User: The target is the non-heme iron oxygenase ferredoxin subunit from a Chloroflexota bacterium.

Target sequence: MSTPVCLISELPVGATKQLIVDGKQVGLFNVRGTVYAIGNICTHAYAELHDGYVDDDDCTVDCPLHGARFDLKTGAHLTLPAVADVARYQVTVDATHIFVAPYEVPA

Starting minibinder sequence: PRITRSGDEILLEFYDPKTRRRIRVRMREEPYGIPGYAEIDGEVIMHFYYDRAVEKSKKHVKKLARQVLKAHGISDETVEEVARALDRVLQ

Model: All structures and binding effects here are computed rather than measured.

User: The first trial changes the binder's His47 to Leu and Phe48 to Leu. What happens?

Model: In the binder's fifth strand, His47 rests against target Leu65 and hydrogen-bonds to its backbone, while Phe48 grazes target His66 and Gly67. Predicted binding is much weaker, with no reliable placement on the target. Leucine's side chain cannot hydrogen-bond, which may contribute.

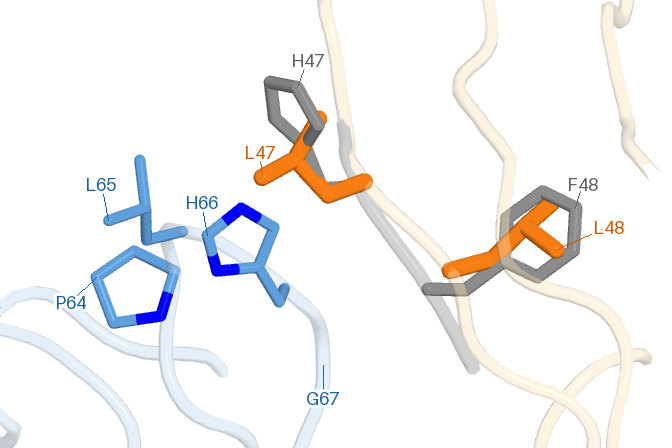
His47 to Leu and Phe48 to Leu, overlaid on the earlier pose near target Leu65, His66 and Gly67, with old side chains gray, new ones orange and target residues blue. Dashes in these pictures mark polar contacts in a single prediction; the text counts only contacts that most of the models share.

User: What about Tyr49 to Leu with Lys63 to Asp?

Model: Tyr49, on that strand, lies against target Gly67, Leu80 and Pro81. Lys63, in the first helix, forms salt bridges with target Asp55 and Asp57. The pair is predicted to diminish binding sharply, leaving the pose uncertain. Leucine offers less surface, and aspartate probably repels the target's acids.

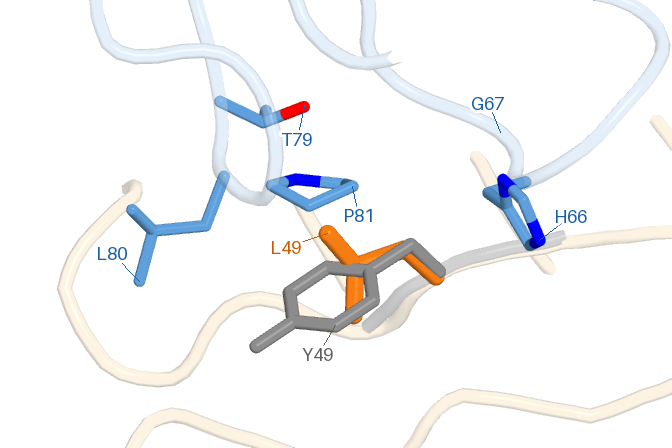
Tyr49 to Leu, overlaid on the earlier pose near target Gly67, Leu80 and Pro81.

User: And Phe48 to Met with Tyr49 to Ile?

Model: Phe48 only skims the target, while Tyr49 covers its Leu80 and Pro81. This variant is far less likely to bind, by the model, and finds no dependable pose. Isoleucine may be a poor stand-in for tyrosine's flat ring.

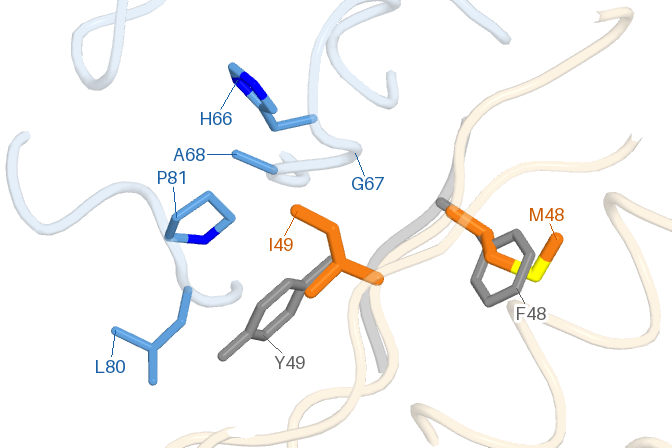
Phe48 to Met and Tyr49 to Ile, overlaid on the earlier pose near target His66, Leu80 and Pro81.

User: How do Met46 to Ile and Lys63 to Asn fare?

Model: Met46, in the fifth strand, brushes target Tyr53, and Lys63 pairs with target Asp55 and Asp57. Predicted binding is weaker, and the placement is unclear. Neutral asparagine cannot form salt bridges, a plausible cause.

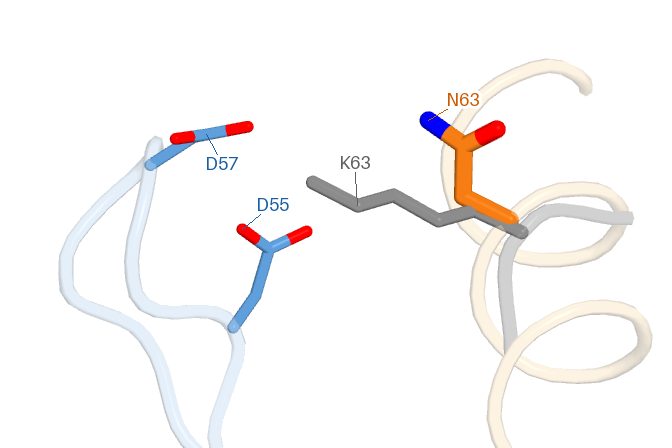
Lys63 to Asn, near target Asp55 and Asp57.

User: What follows from Tyr49 to Gln and Leu64 to Val?

Model: Tyr49 meets the target's Leu80 loop, and the helix residue Leu64 leans on target Tyr53. The substitutions are predicted to diminish binding greatly, and no trustworthy pose emerges. Both shrink side chains, possibly loosening the packing.

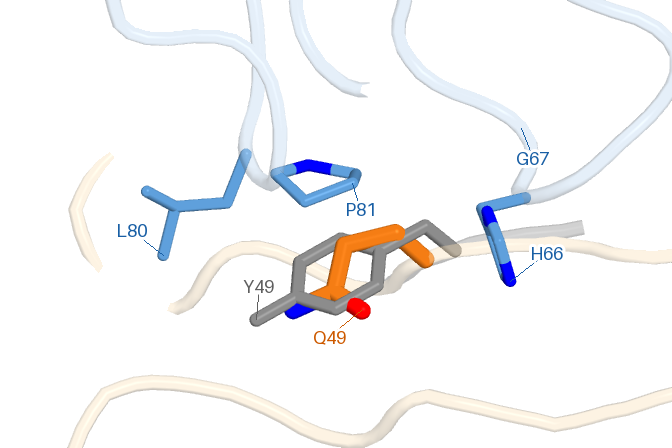
Tyr49 to Gln, near target Gly67, Leu80 and Pro81.

User: What about Tyr32 to Glu, Gln67 to Lys and Ala71 to Lys?

Model: Tyr32, in a loop, touches target Leu80. On the helix, Gln67 grazes target Val54, and Ala71 has no lasting contact. Predicted binding is stronger, making this the best design so far, and all three carry forward. Glu32 still touches Leu80, Lys67 hydrogen-bonds to the backbone of target Val54, and Lys71 stays free, while His47 loses its hydrogen bond. The lysines may suit this acidic surface, but no substitution is tested alone.

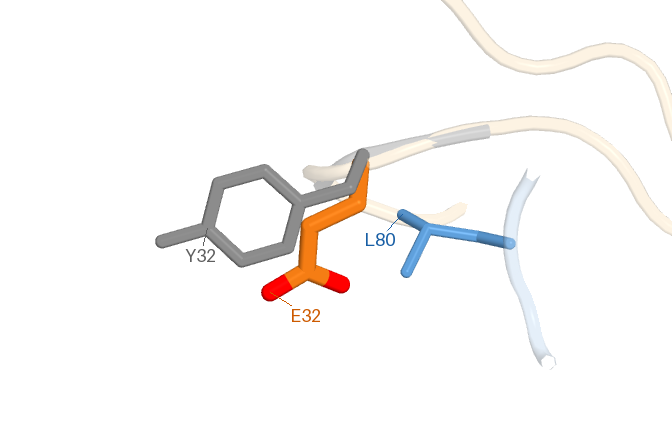
Tyr32 to Glu, beside target Leu80.

User: From there, what do Glu32 to Trp, Ser57 to Glu and His60 to Tyr do?

Model: Glu32 touches target Leu80, and Ser57 and His60 face target Arg69 from the helix, Ser57 faintly and His60 with packing and a hydrogen bond. By the model, the variant is much less likely to bind. Glu57 gains a salt bridge to Arg69 and binder Val68 reaches target Tyr53, but Trp32 hardly meets Leu80, and Tyr60 packs without the hydrogen bond. Those losses may outweigh the gains.

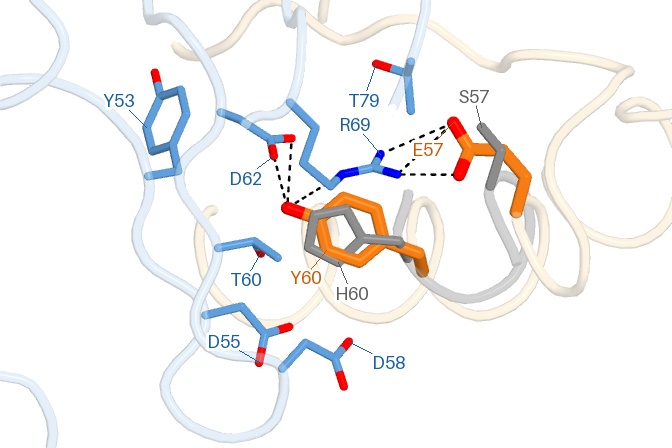
Ser57 to Glu and His60 to Tyr, near target Asp55, Asp62 and Arg69.

User: And His47 to Phe with His60 to Phe?

Model: His47 sits against target Leu65, and His60 hydrogen-bonds to target Arg69. Predicted binding is far weaker than for the best design so far, with no settled pose. These sites may need histidine's smaller, polar ring.

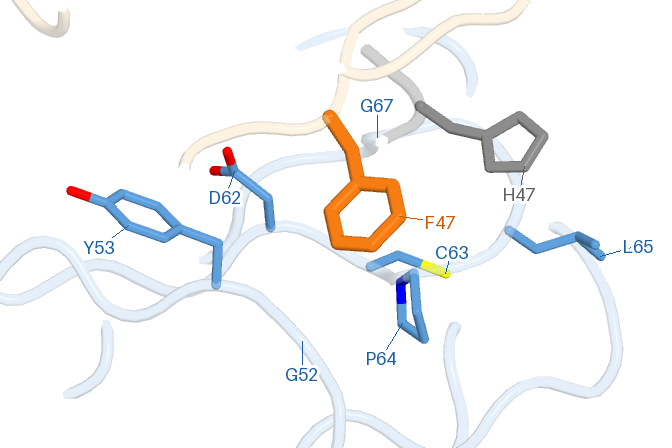
His47 to Phe, near target Tyr53, Pro64 and Leu65.

User: What about His47 to Glu with Tyr49 to Phe?

Model: His47 contacts target Leu65, and Tyr49 contacts target Gly67, Leu80 and Pro81. This is predicted to diminish binding severely, again without a credible pose. Phenylalanine keeps the ring, so the missing hydroxyl or the changed residue at 47 could be responsible.

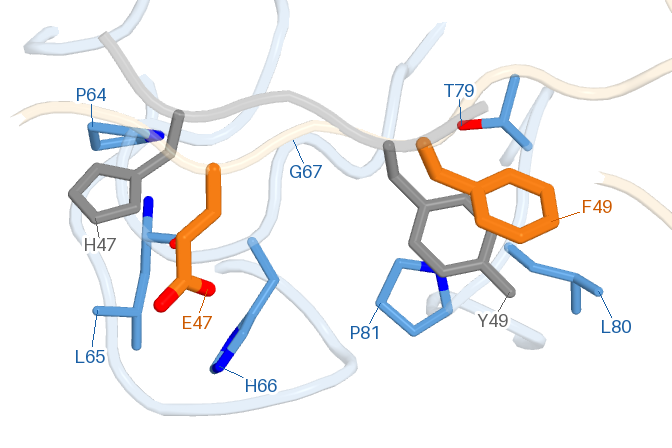
His47 to Glu and Tyr49 to Phe, near target Leu65, Leu80 and Pro81.

User: How about Asp51 to Ser and Val54 to Leu?

Model: Asp51, in the fifth strand, packs against target Thr79 and Leu80 and hydrogen-bonds to Leu80's backbone. The binder's Val54, in a loop, also touches Thr79. Predicted binding is weaker. Ser51 only brushes Thr79, and Leu54 shifts to target Leu78. His47 regains its hydrogen bond, but Lys67 loses its own, and Tyr49 trades Gly67 and Pro81 for Thr79. Losing Asp51's anchor may let the strand slip.

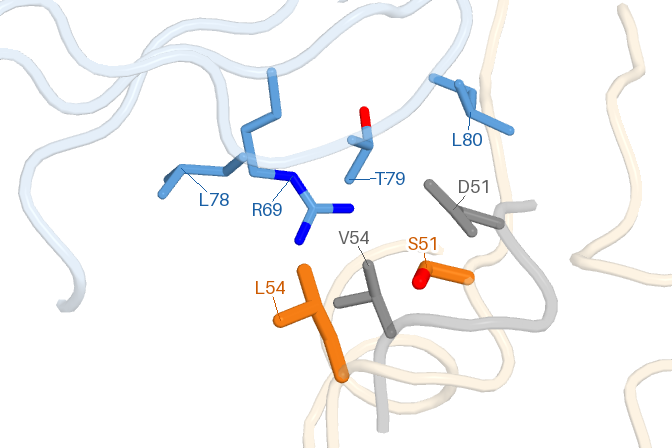
Asp51 to Ser and Val54 to Leu, near target Leu78, Thr79 and Leu80.

User: What do Val54 to Thr and Leu64 to Lys do?

Model: Binder Val54 rests on target Thr79, and Leu64 on target Tyr53. The pair is predicted to boost binding and carries forward in the best design so far. Thr54 keeps its contact, and Lys64 retains Tyr53 while adding a salt bridge to target Asp62. His60 and Lys67 also settle against Tyr53, though Lys67's hydrogen bond disappears. Lysine probably fits because its long chain covers the ring while its charged tip reaches the acid.

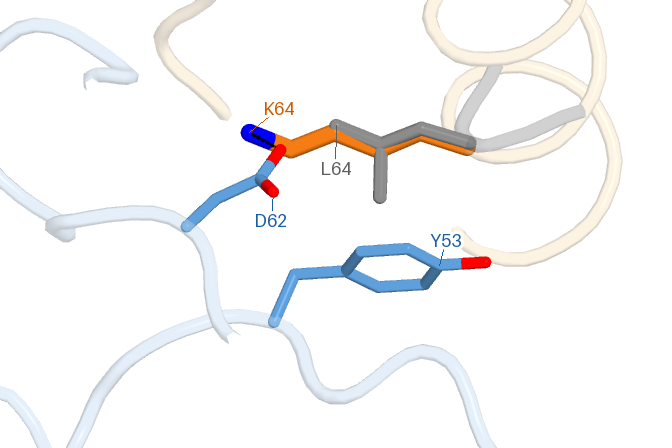
Leu64 to Lys, beside target Tyr53 and Asp62.

User: And Met27 to Leu with Tyr37 to Glu?

Model: These sit in the third and fourth strands, without steady target contact. Predicted binding is about the same, so neither is kept. The new residues also stay clear of the target, which likely explains this, although Lys63 loses its packing against target Asp55.

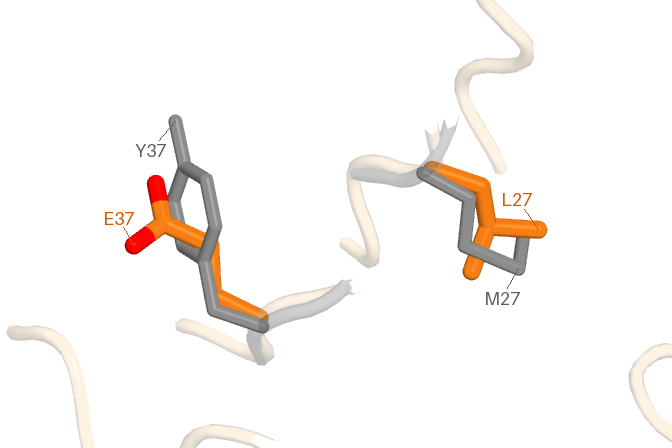
Met27 to Leu and Tyr37 to Glu, with no target residue near enough to draw.

User: What about Glu32 to Leu, Phe48 to Trp and Lys67 to Leu?

Model: Glu32 touches target Leu80, Phe48 skims target His66 and Gly67, and Lys67 lies on target Tyr53. The result is less likely to bind, by the model. All three replacements keep those contacts, so the contacts offer no explanation. Removing positive charge near the target's acids is one possibility.

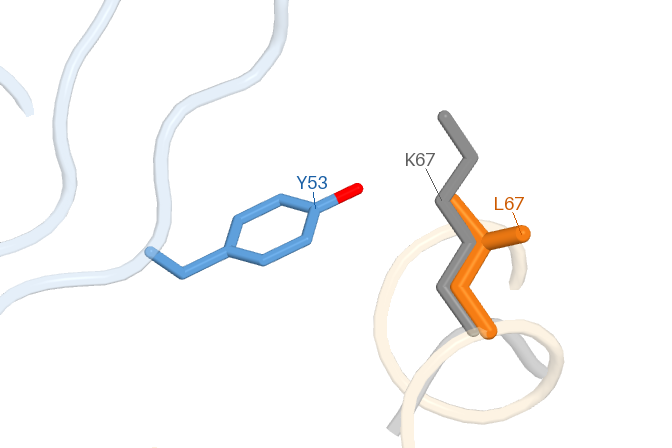
Lys67 to Leu, beside target Tyr53.

User: How do Tyr49 to Ile and Lys67 to His fare?

Model: Tyr49 now covers target Leu80 and Pro81, and Lys67 meets target Tyr53. Predicted binding is much weaker. His67 stays on Tyr53, but Ile49 only grazes its surroundings. His47 moves from target Leu65 to His66, Asp51 loses its backbone hydrogen bond, and Lys63 nears the like-charged target Arg32. Tyrosine's ring may help hold the whole strand in place.

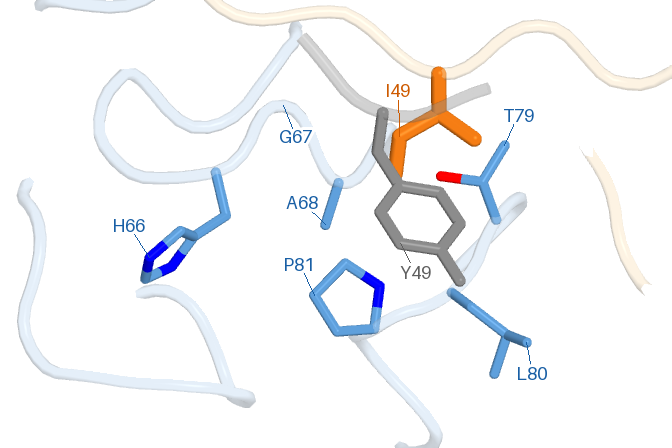
Tyr49 to Ile, near target Gly67, Leu80 and Pro81.

User: And Glu32 to Tyr with Glu55 to Pro?

Model: Both are loop residues: Glu32 touches target Leu80, and Glu55 has no steady partner. The pair is predicted to leave binding essentially unchanged and is not retained. Tyr32 also touches Leu80, and Pro55 stays free. This hints that the earlier gain owed more to the lysines than to Glu32.

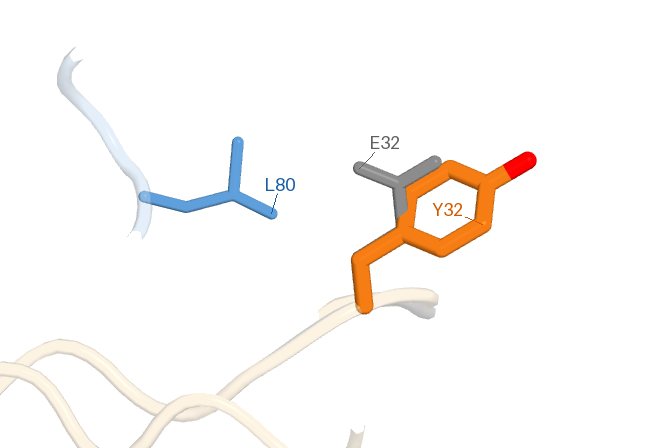
Glu32 to Tyr, beside target Leu80.

User: What about Val44 to Ile with Thr54 to Val?

Model: Val44, in the fifth strand, has no lasting target contact, and Thr54 touches target Thr79. Predicted binding is stronger, and both are kept. Ile44 remains off the interface, Val54 still touches Thr79, and Lys63 loses its packing against target Asp55, so the contacts do not explain the gain. Valine's return does suggest that Lys64 drove the earlier improvement.

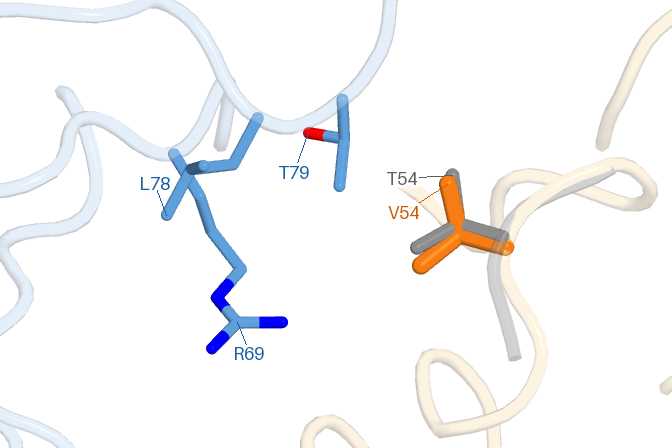
Thr54 to Val, near target Arg69, Leu78 and Thr79.

User: Which design is best overall, and what does this target want?

Model: This last one, whose predicted binding is far stronger than the starting design's, with a confidently modelled interface. It carries Tyr32 to Glu, Val44 to Ile, Leu64 to Lys, Gln67 to Lys and Ala71 to Lys.

Final sequence: PRITRSGDEILLEFYDPKTRRRIRVRMREEPEGIPGYAEIDGEIIMHFYYDRAVEKSKKHVKKKARKVLKKHGISDETVEEVARALDRVLQ

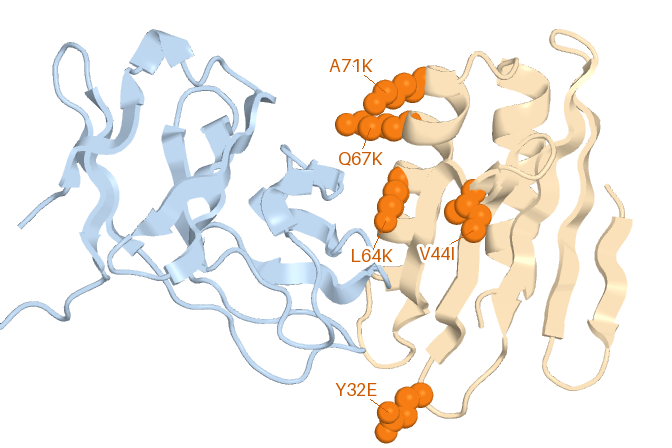
The final complex, with the target pale blue, the binder pale orange and side chains that differ from the start as orange spheres.

Along the target's loops, the predictions favor a binder strand with His47 against Leu65, Tyr49 over Leu80 and Pro81, and Asp51 hydrogen-bonded to Leu80's backbone. Nearby, a small branched residue at binder position 54 suits target Thr79, and position 32 accepts glutamate or tyrosine against Leu80.

Around the target's Tyr53 and its acids, they favor a positively charged helix: Lys63 pairing with Asp55 and Asp57, Lys64 spanning Tyr53 and Asp62, and Lys67 lying on Tyr53. The binder's compact, polar His60 fits among these target residues and Arg69, hydrogen-bonding to Asp62 in the final model.

The predictions argue against replacing His47, Tyr49 or Asp51, putting larger aromatic rings at 60, or removing the positive charge at 63 or 67. Because substitutions always come in groups here, each preference is an inference, best supported at Tyr49 and His47, where every variant tried has much weaker predicted binding.